The target is a phage tail assembly chaperone from Hydrogenophaga sp.

Target sequence: MFNLTPSPTFRAQVPLSVPGSAKPLEVVFVFRHKTRSAMEKWLTRFVSGPSAEVLGEVIEGWELKRDGEAVEYSHTALAELCESYTPAMGEISDAYILEITRAKRKN

Starting nanobody (VHH) sequence: QVQLQESGGGLVQAGGSLRLSCAVSGISVDEANMYWYRQAPGKQRELVAIIIGDDLAGYADSAKGRFTISRDNTKNTVYLQMDNLKPEDTAVYYCNAGDRRGSYWGQGTQVTVSS

The predicted pose of the binder on its target:
């Protein structure tokens, strides 16, 4: 059902690179919806200083596991991911940006 | 296969202008996140500008007000107009495309700004 008021969040698969693997691991993230103007403001801040802190402003959660056990989302856990996996911040932000802009903000 | 080819770099006096081009094949520039990065000698590569969606652009603080990213969908090309150039803008500039399948890089083009 199309609703003029968008859901406050949406789910997207993020392809995270793993060193030594030819295929990325798909991880579900829960992202915050933003209006066009809010997206423009966030994008300016992210480009000015990419960081896990700024990236975390658009993330509500994830379905990440460690040894088969769920890892609870937190800004600390996100920072750990980005520190441990150098490409992760860009892969997460790309997925977020592509998903929120795909339909030219129609849906 | 996706290919990105930068051009338009060179030597310019401080205060001058350059326009960089990134010709893209294998993907459409209007369906990818398109980026300009730069890397000065001895420094980490840094993001300069992004263009996404229907020409939504973002800029690093160092570029804001001086640089303009744009694209021409009919030529499948992304541009970086660089005005009021400063010696600290000296770097290799890289075009990058990100889509759902991956990240793709050009070879870079050298920009040198003399004082």
């Amino acid at each position: 059902m199309f609703n003029l008021t968008p859901s406050p969040t949406f789910r997207a698969q993020v392809p995270l690179s793993v060193p030594g693997s030819a295929k990325p691991l798909e991880v579900v993230f829960v992202f915050r919806h933003k209006t066009r103007s809010a997206m423009e403001k966030w994008l300016t801040r992210f480009v000015s200083g990419p960081s896990a802190e700024v990236l975390g402003e658009v993330i509500e959660g994830w379905e990440l596991k460690r040894d088969g056990e769920a890892v609870e989302y937190s800004h600390t856990a996100l920072a750990e991911l980005c520190e441990s996996y150098t490409p992760a911040m860009g892969e997460i932000s790309d997925a977020y940006i592509l998903e929120i802009t795909r339909a030219k903000r129609k849906n | 296969q996706v290919q990105l080819q930068e051009s338009g770099g060179g030597l310019v006096q401080a205060g001058g202008s350059l326009r960089l081009s990134c010709a893209v094949s294998g993907i459409s520039v209007d369906e990818a996140n398109m980026y300009w990065y730069r890397q000065a000698p001895g420094k980490q590569r840094e993001l300069v500008a992004i263009i996404i969606g229907d020409d939504l652009a973002g800029y690093a603080d160092s570029a804001k007000g001086r640089f303009t990213i744009s694209r021409d969908n009919t030529k499948n090309t992304v541009y970086l107009q660089m005005d009021n150039l400063k010696p600290e803008d000296t770097a290799v500039y890289y075009c990058n495309a990100g889509d759902r399948r991956g990240s793709y890089w050009g070879q870079g083009t050298q920009v040198t700004v003399s004082s």

The structures and binding effects described here, however plausible, are computed predictions, not measurements.

## Step 1: L56->M and G98->V

The binder's L56, in CDR2, rests against the target's E40 and L43, while G98, in CDR3, only grazes target D94 and L98. The pair of changes comes out ahead in the prediction and becomes the current lead. M56 keeps leucine's contacts and adds target R36 and M39, and V98 settles against D94, though binder N33 loses a hydrogen bond there. Extra packing from either change could explain the gain.

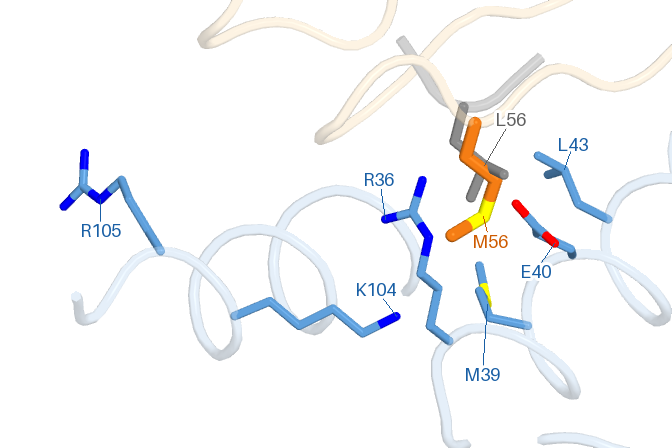
L56->M near target R36, M39, E40 and L43, with the old side chain gray, the new one orange and target residues blue. Throughout, dashed lines are the polar contacts of just the one model drawn; some don't hold up in repeat predictions, and the text doesn't count them.

## Step 2: N33->M

In CDR1, N33 hydrogen-bonds to the backbone of target D94 and lies against I97 and L98. Methionine underperforms the current lead in silico. It touches the same residues without the hydrogen bond, and its flexible chain may fit too loosely to compensate.

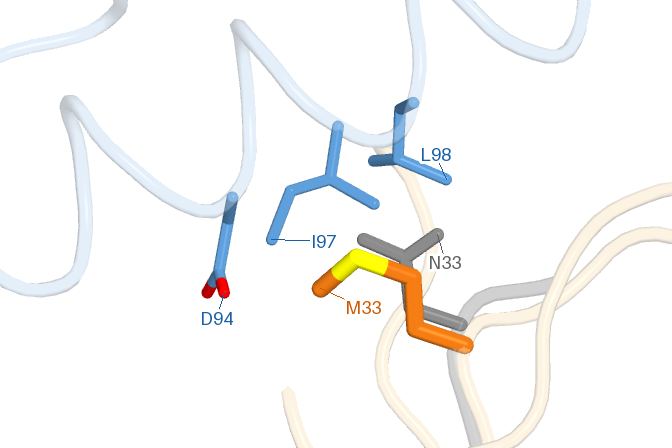
N33->M beside target D94, I97 and L98.

## Step 3: G58->A

G58, in CDR2, makes only faint contact with target L43 and V47. Alanine is expected to enhance affinity and is carried forward. Its methyl group meets both hydrophobic residues, probably filling a small gap. Meanwhile, binder I50 shifts from target V47 to I97, and binder Y59 loses its backbone hydrogen bond to target S48.

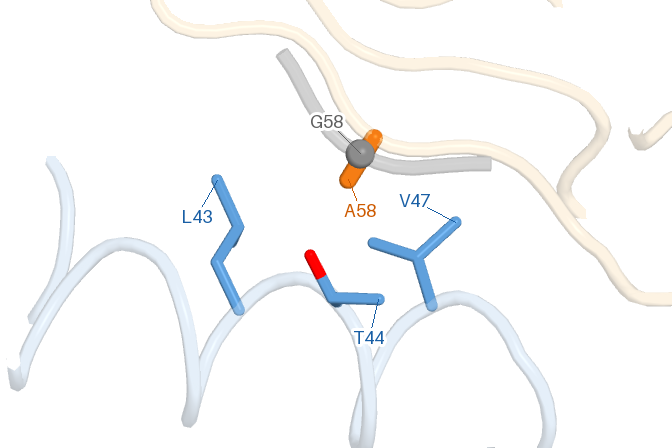
G58->A with target L43, T44 and V47.

## Step 4: N33->Y

Tyrosine replaces the asparagine that bonds to the target's D94 backbone. The design comes out far behind in the prediction. Y33 still touches target I97 and L98, and it hydrogen-bonds to T101 and the L98 backbone, but binder I50 loses contact with I97. The ring may be too bulky here, whatever bonds it adds.

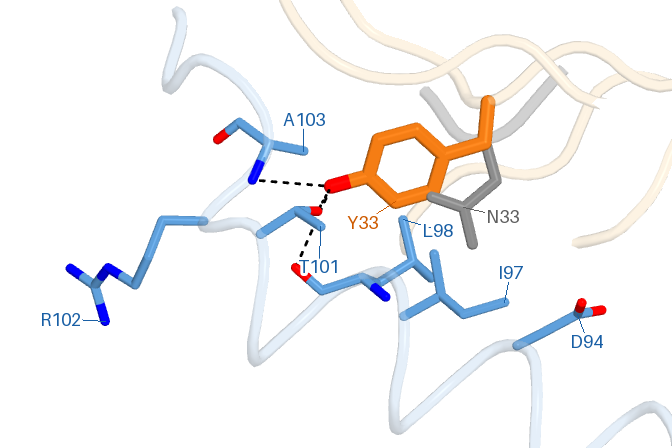
N33->Y among target D94, I97, L98 and T101.

## Step 5: Y59->F and R100->K

Y59, in CDR2, now just brushes target V47 and S48. R100, in CDR3, forms a salt bridge with target E99 and leans on L98 and the like-charged R102. The prediction is about level, so the current lead stays. F59 remains marginal, and K100 gives up both the salt bridge and the repulsion, which may offset each other.

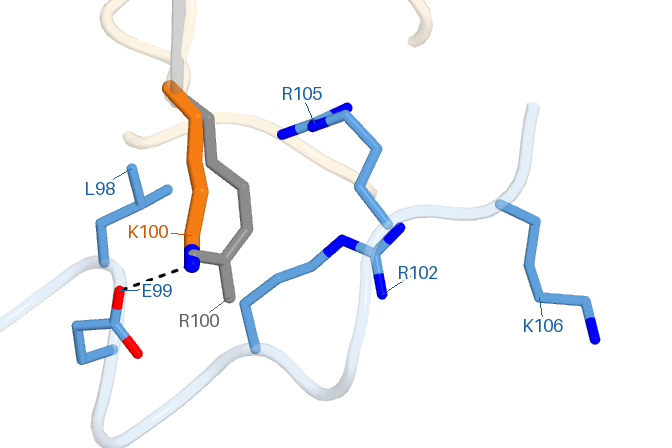
R100->K near target L98, E99 and R102.

## Step 6: R100->N

The same arginine, next to target E99 and R102, becomes a short, neutral residue. Expected affinity hardly moves, and the change is set aside. N100 only skims target L98, suggesting that arginine's contacts bring little net benefit.

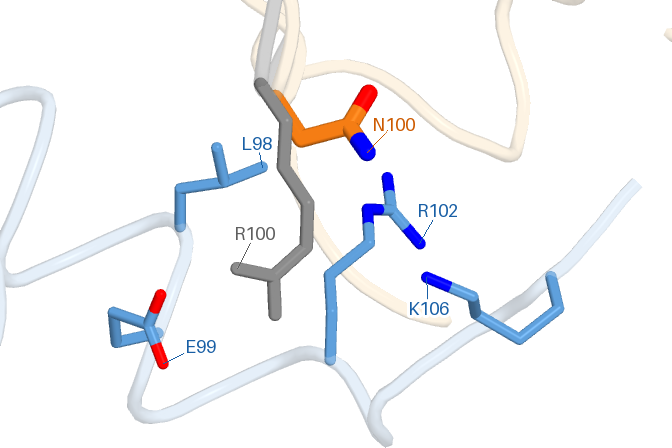
R100->N with target L98, E99 and R102.

## Step 7: N33->L and G53->P

N33 still bonds to the target's D94 backbone, and G53, in CDR2, lightly touches target T101. Together the changes outperform the current lead in silico, and both are kept. L33 nestles against target D94, I97 and L98, while P53 makes no lasting contact and binder I50, I52 and R100 each shed some packing. Compact leucine may suit this patch, or proline may stiffen the loop; their effects cannot be separated.

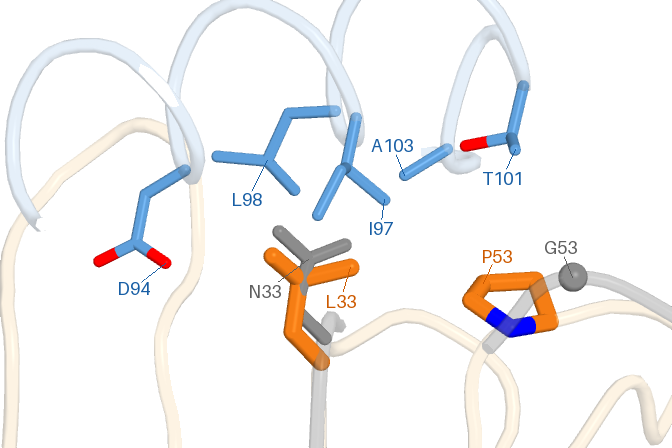
N33->L and G53->P with target D94, I97, L98 and T101.

## Step 8: D54->N and V98->L

D54, in CDR2, meets target R36 through a salt bridge and a backbone hydrogen bond, and binder V98 rests on target D94. This combination is expected to reduce affinity. N54 keeps the hydrogen bond but not the salt bridge, and the new leucine still reaches D94. The larger side chain could fit less comfortably, but the contacts do not settle which change is responsible.

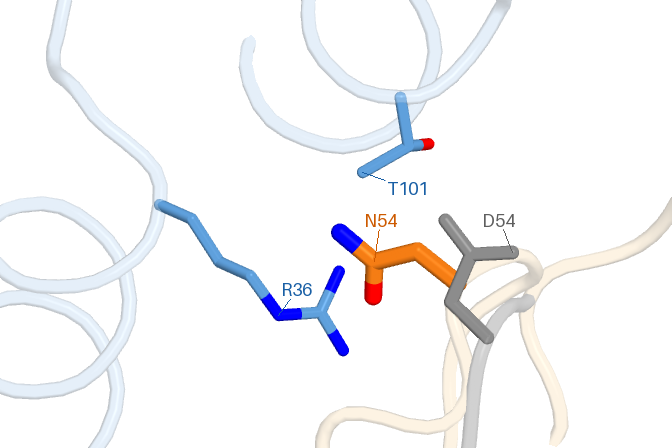
D54->N near target R36 and T101.

## Step 9: Y35->K and R100->K

Y35, in CDR1, touches and hydrogen-bonds to target D94, while binder R100 pairs with target E99. The design ties with the current lead in silico and is not kept. K35 forms a salt bridge with D94, perhaps an even trade of polar interactions. K100 loses E99 and stays near the target's positive R102.

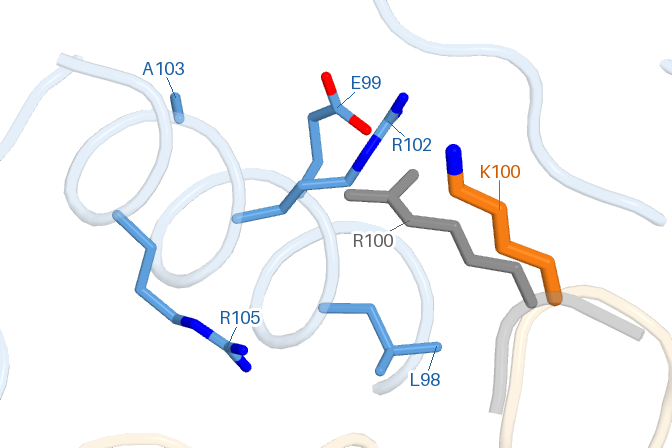
R100->K beside target L98, E99 and R102.

## Step 10: L33->R and I52->L

L33 lies against target D94, I97 and L98, and I52, in CDR2, spans target L43 and I97. The result falls far behind in the prediction. R33 gains a salt bridge to D94 but abandons I97 and L98, and binder V98 loses D94. L52 keeps isoleucine's partners. Lost hydrophobic packing at position 33 is a likely cause, although the altered branching at 52 may contribute.

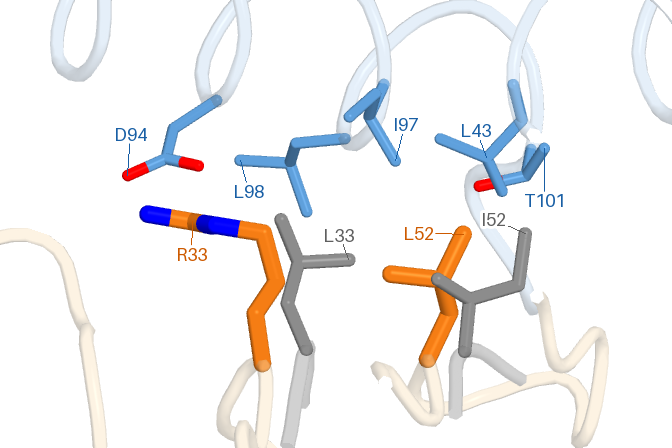
L33->R and I52->L with target L43, D94, I97 and L98.

## Step 11: S28->L and D99->G

S28, in CDR1, has no stable target contact, and D99, in CDR3, only grazes target L98. Predicted affinity is essentially unchanged, so neither change is adopted. The new residues are just as detached, which probably explains why.

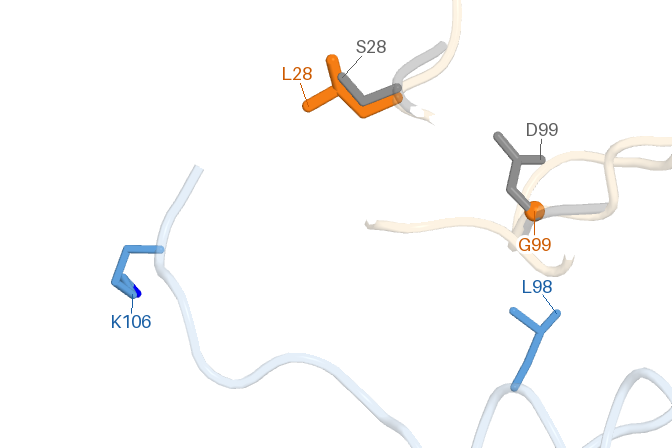
D99->G and S28->L, with target L98 and K106.

## Step 12: I52->F

An aromatic ring replaces the isoleucine between target L43 and I97. It underperforms in silico by a wide margin. F52 additionally reaches target M39 and T101, but its binder neighbors pay: L33 loses target D94, M56 loses L43, and D54 loses its hydrogen bond to R36. The ring appears to crowd the interface.

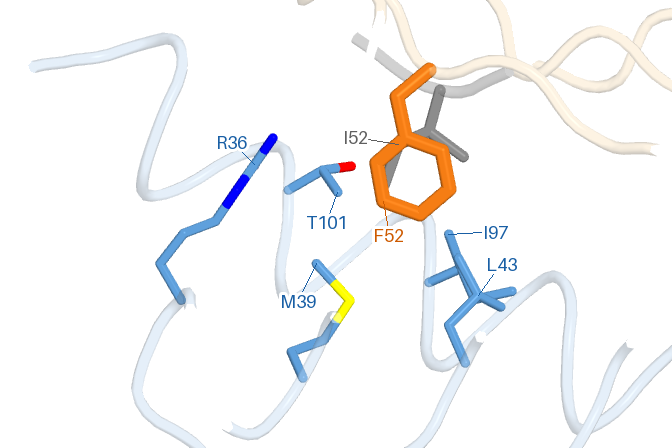
I52->F among target M39, L43, I97 and T101.

## Step 13: I52->V and D99->N

This time I52, against target L43 and I97, is shortened, and binder D99, at the edge of target L98, loses its charge. The prediction comes out about even, leaving the current lead in place. V52 touches target T101 instead, binder I50 picks up I97, and N99 stays peripheral. A neighbor can apparently cover for a smaller residue at 52.

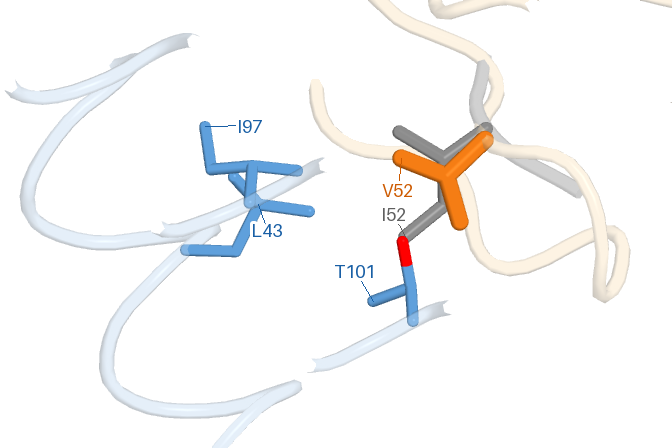
I52->V with target L43, I97 and T101.

## Step 14: S28->T and R100->F

Binder S28 sits clear of the target, while R100 lies by the opposing charges of target E99 and R102. No real shift in affinity is expected, and both changes are dropped. T28 finds no partner. F100 lies against target L98, E99 and R102, packing that seems worth about as much as arginine's mixed electrostatics.

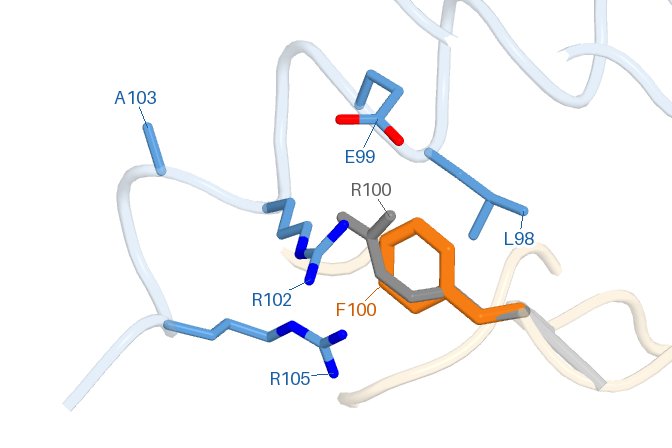
R100->F beside target L98, E99 and R102.

## Step 15: D54->G and D55->G

In CDR2, D54 holds its salt bridge and backbone hydrogen bond to target R36, whereas D55 has no consistent partner. The double change comes out ahead in the prediction and becomes the current lead. Neither glycine makes lasting contact, but binder I52 regains target T101. The contacts alone do not explain the gain; glycines may let the turn relax, or removing adjacent negative charges may help.

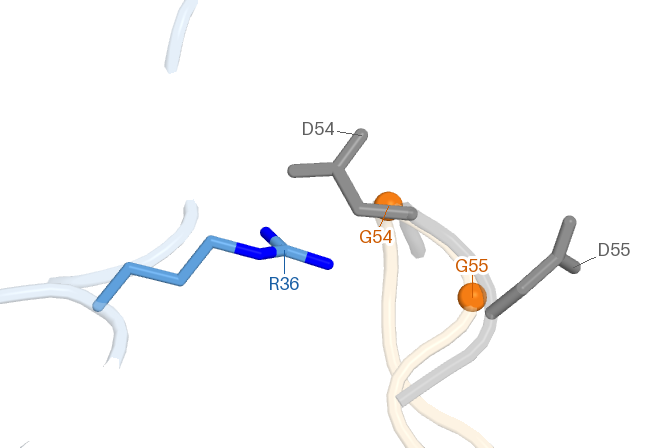
D54->G and D55->G near target R36.

## Step 16: E31->Y and Y35->F

In CDR1, E31 brushes target L98 and Y35 hydrogen-bonds to target D94. The variant performs much like the current lead in silico and is not retained. Y31 reaches target K104 and binder P53 meets target A103, while F35, lacking the hydroxyl, nearly lets go of D94. Gains and losses may cancel.

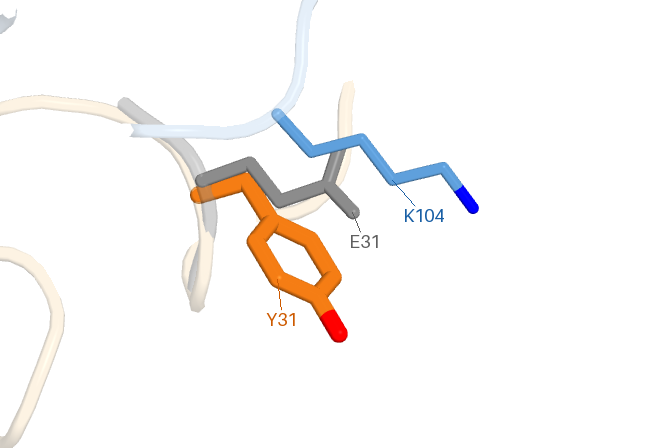
E31->Y beside target K104.

## Step 17: S28->T

Binder S28, still out of contact, now changes alone. Predicted affinity stays about the same, and the current lead stands. Although binder R100 picks up target R105, T28 itself engages nothing, as expected for a position outside the interface.

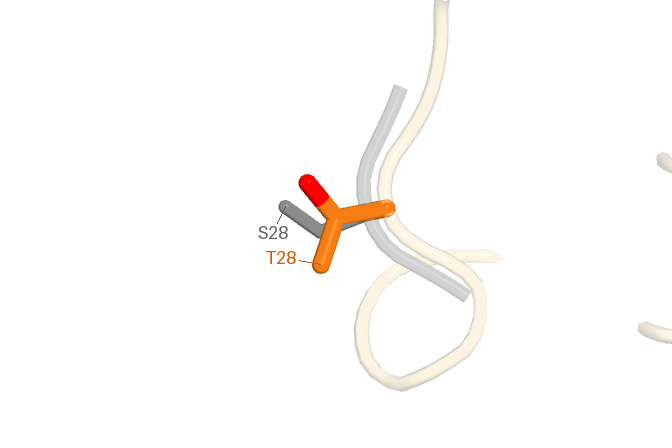
S28->T, with no target residue close enough to be drawn.

## What the target wants

The best design is the one from step 15, carrying N33->L, G53->P, D54->G, D55->G, L56->M, G58->A and G98->V. It comes out far ahead of the start in the prediction, with a confidently modelled interface.

Final sequence: QVQLQESGGGLVQAGGSLRLSCAVSGISVDEALMYWYRQAPGKQRELVAIIIPGGMAAYADSAKGRFTISRDNTKNTVYLQMDNLKPEDTAVYYCNAVDRRGSYWGQGTQVTVSS

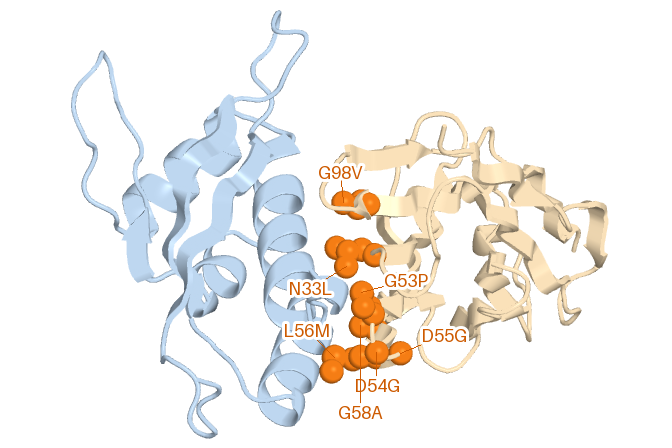
The final complex, with the target pale blue, the binder pale orange and side chains that differ from the start as orange spheres.

The predictions favor modestly sized hydrophobic side chains covering the target's helical L43, V47, I97 and L98. Binder L33, I52, M56 and A58 carry this surface, supported by L47 and I50, while V98 rests on target D94. Only A58 shows its benefit in isolation. L33 arrives with P53, M56 with V98, and G54 with G55, so those gains belong to the pairs.

Polar contacts complete the modelled site: binder Y35 bonds to target D94, and binder D61 and K64 bond to target S48. Lysine or phenylalanine at 35 is tolerated in the combinations tried, and changes at binder positions 28, 99 and 100 make little difference.

The predictions disfavor aromatic bulk at binder positions 33 and 52, along with methionine and probably arginine at 33. They favor compact, branched side chains at both, and extra hydrogen bonds or a salt bridge do not appear to make up for disturbed packing there.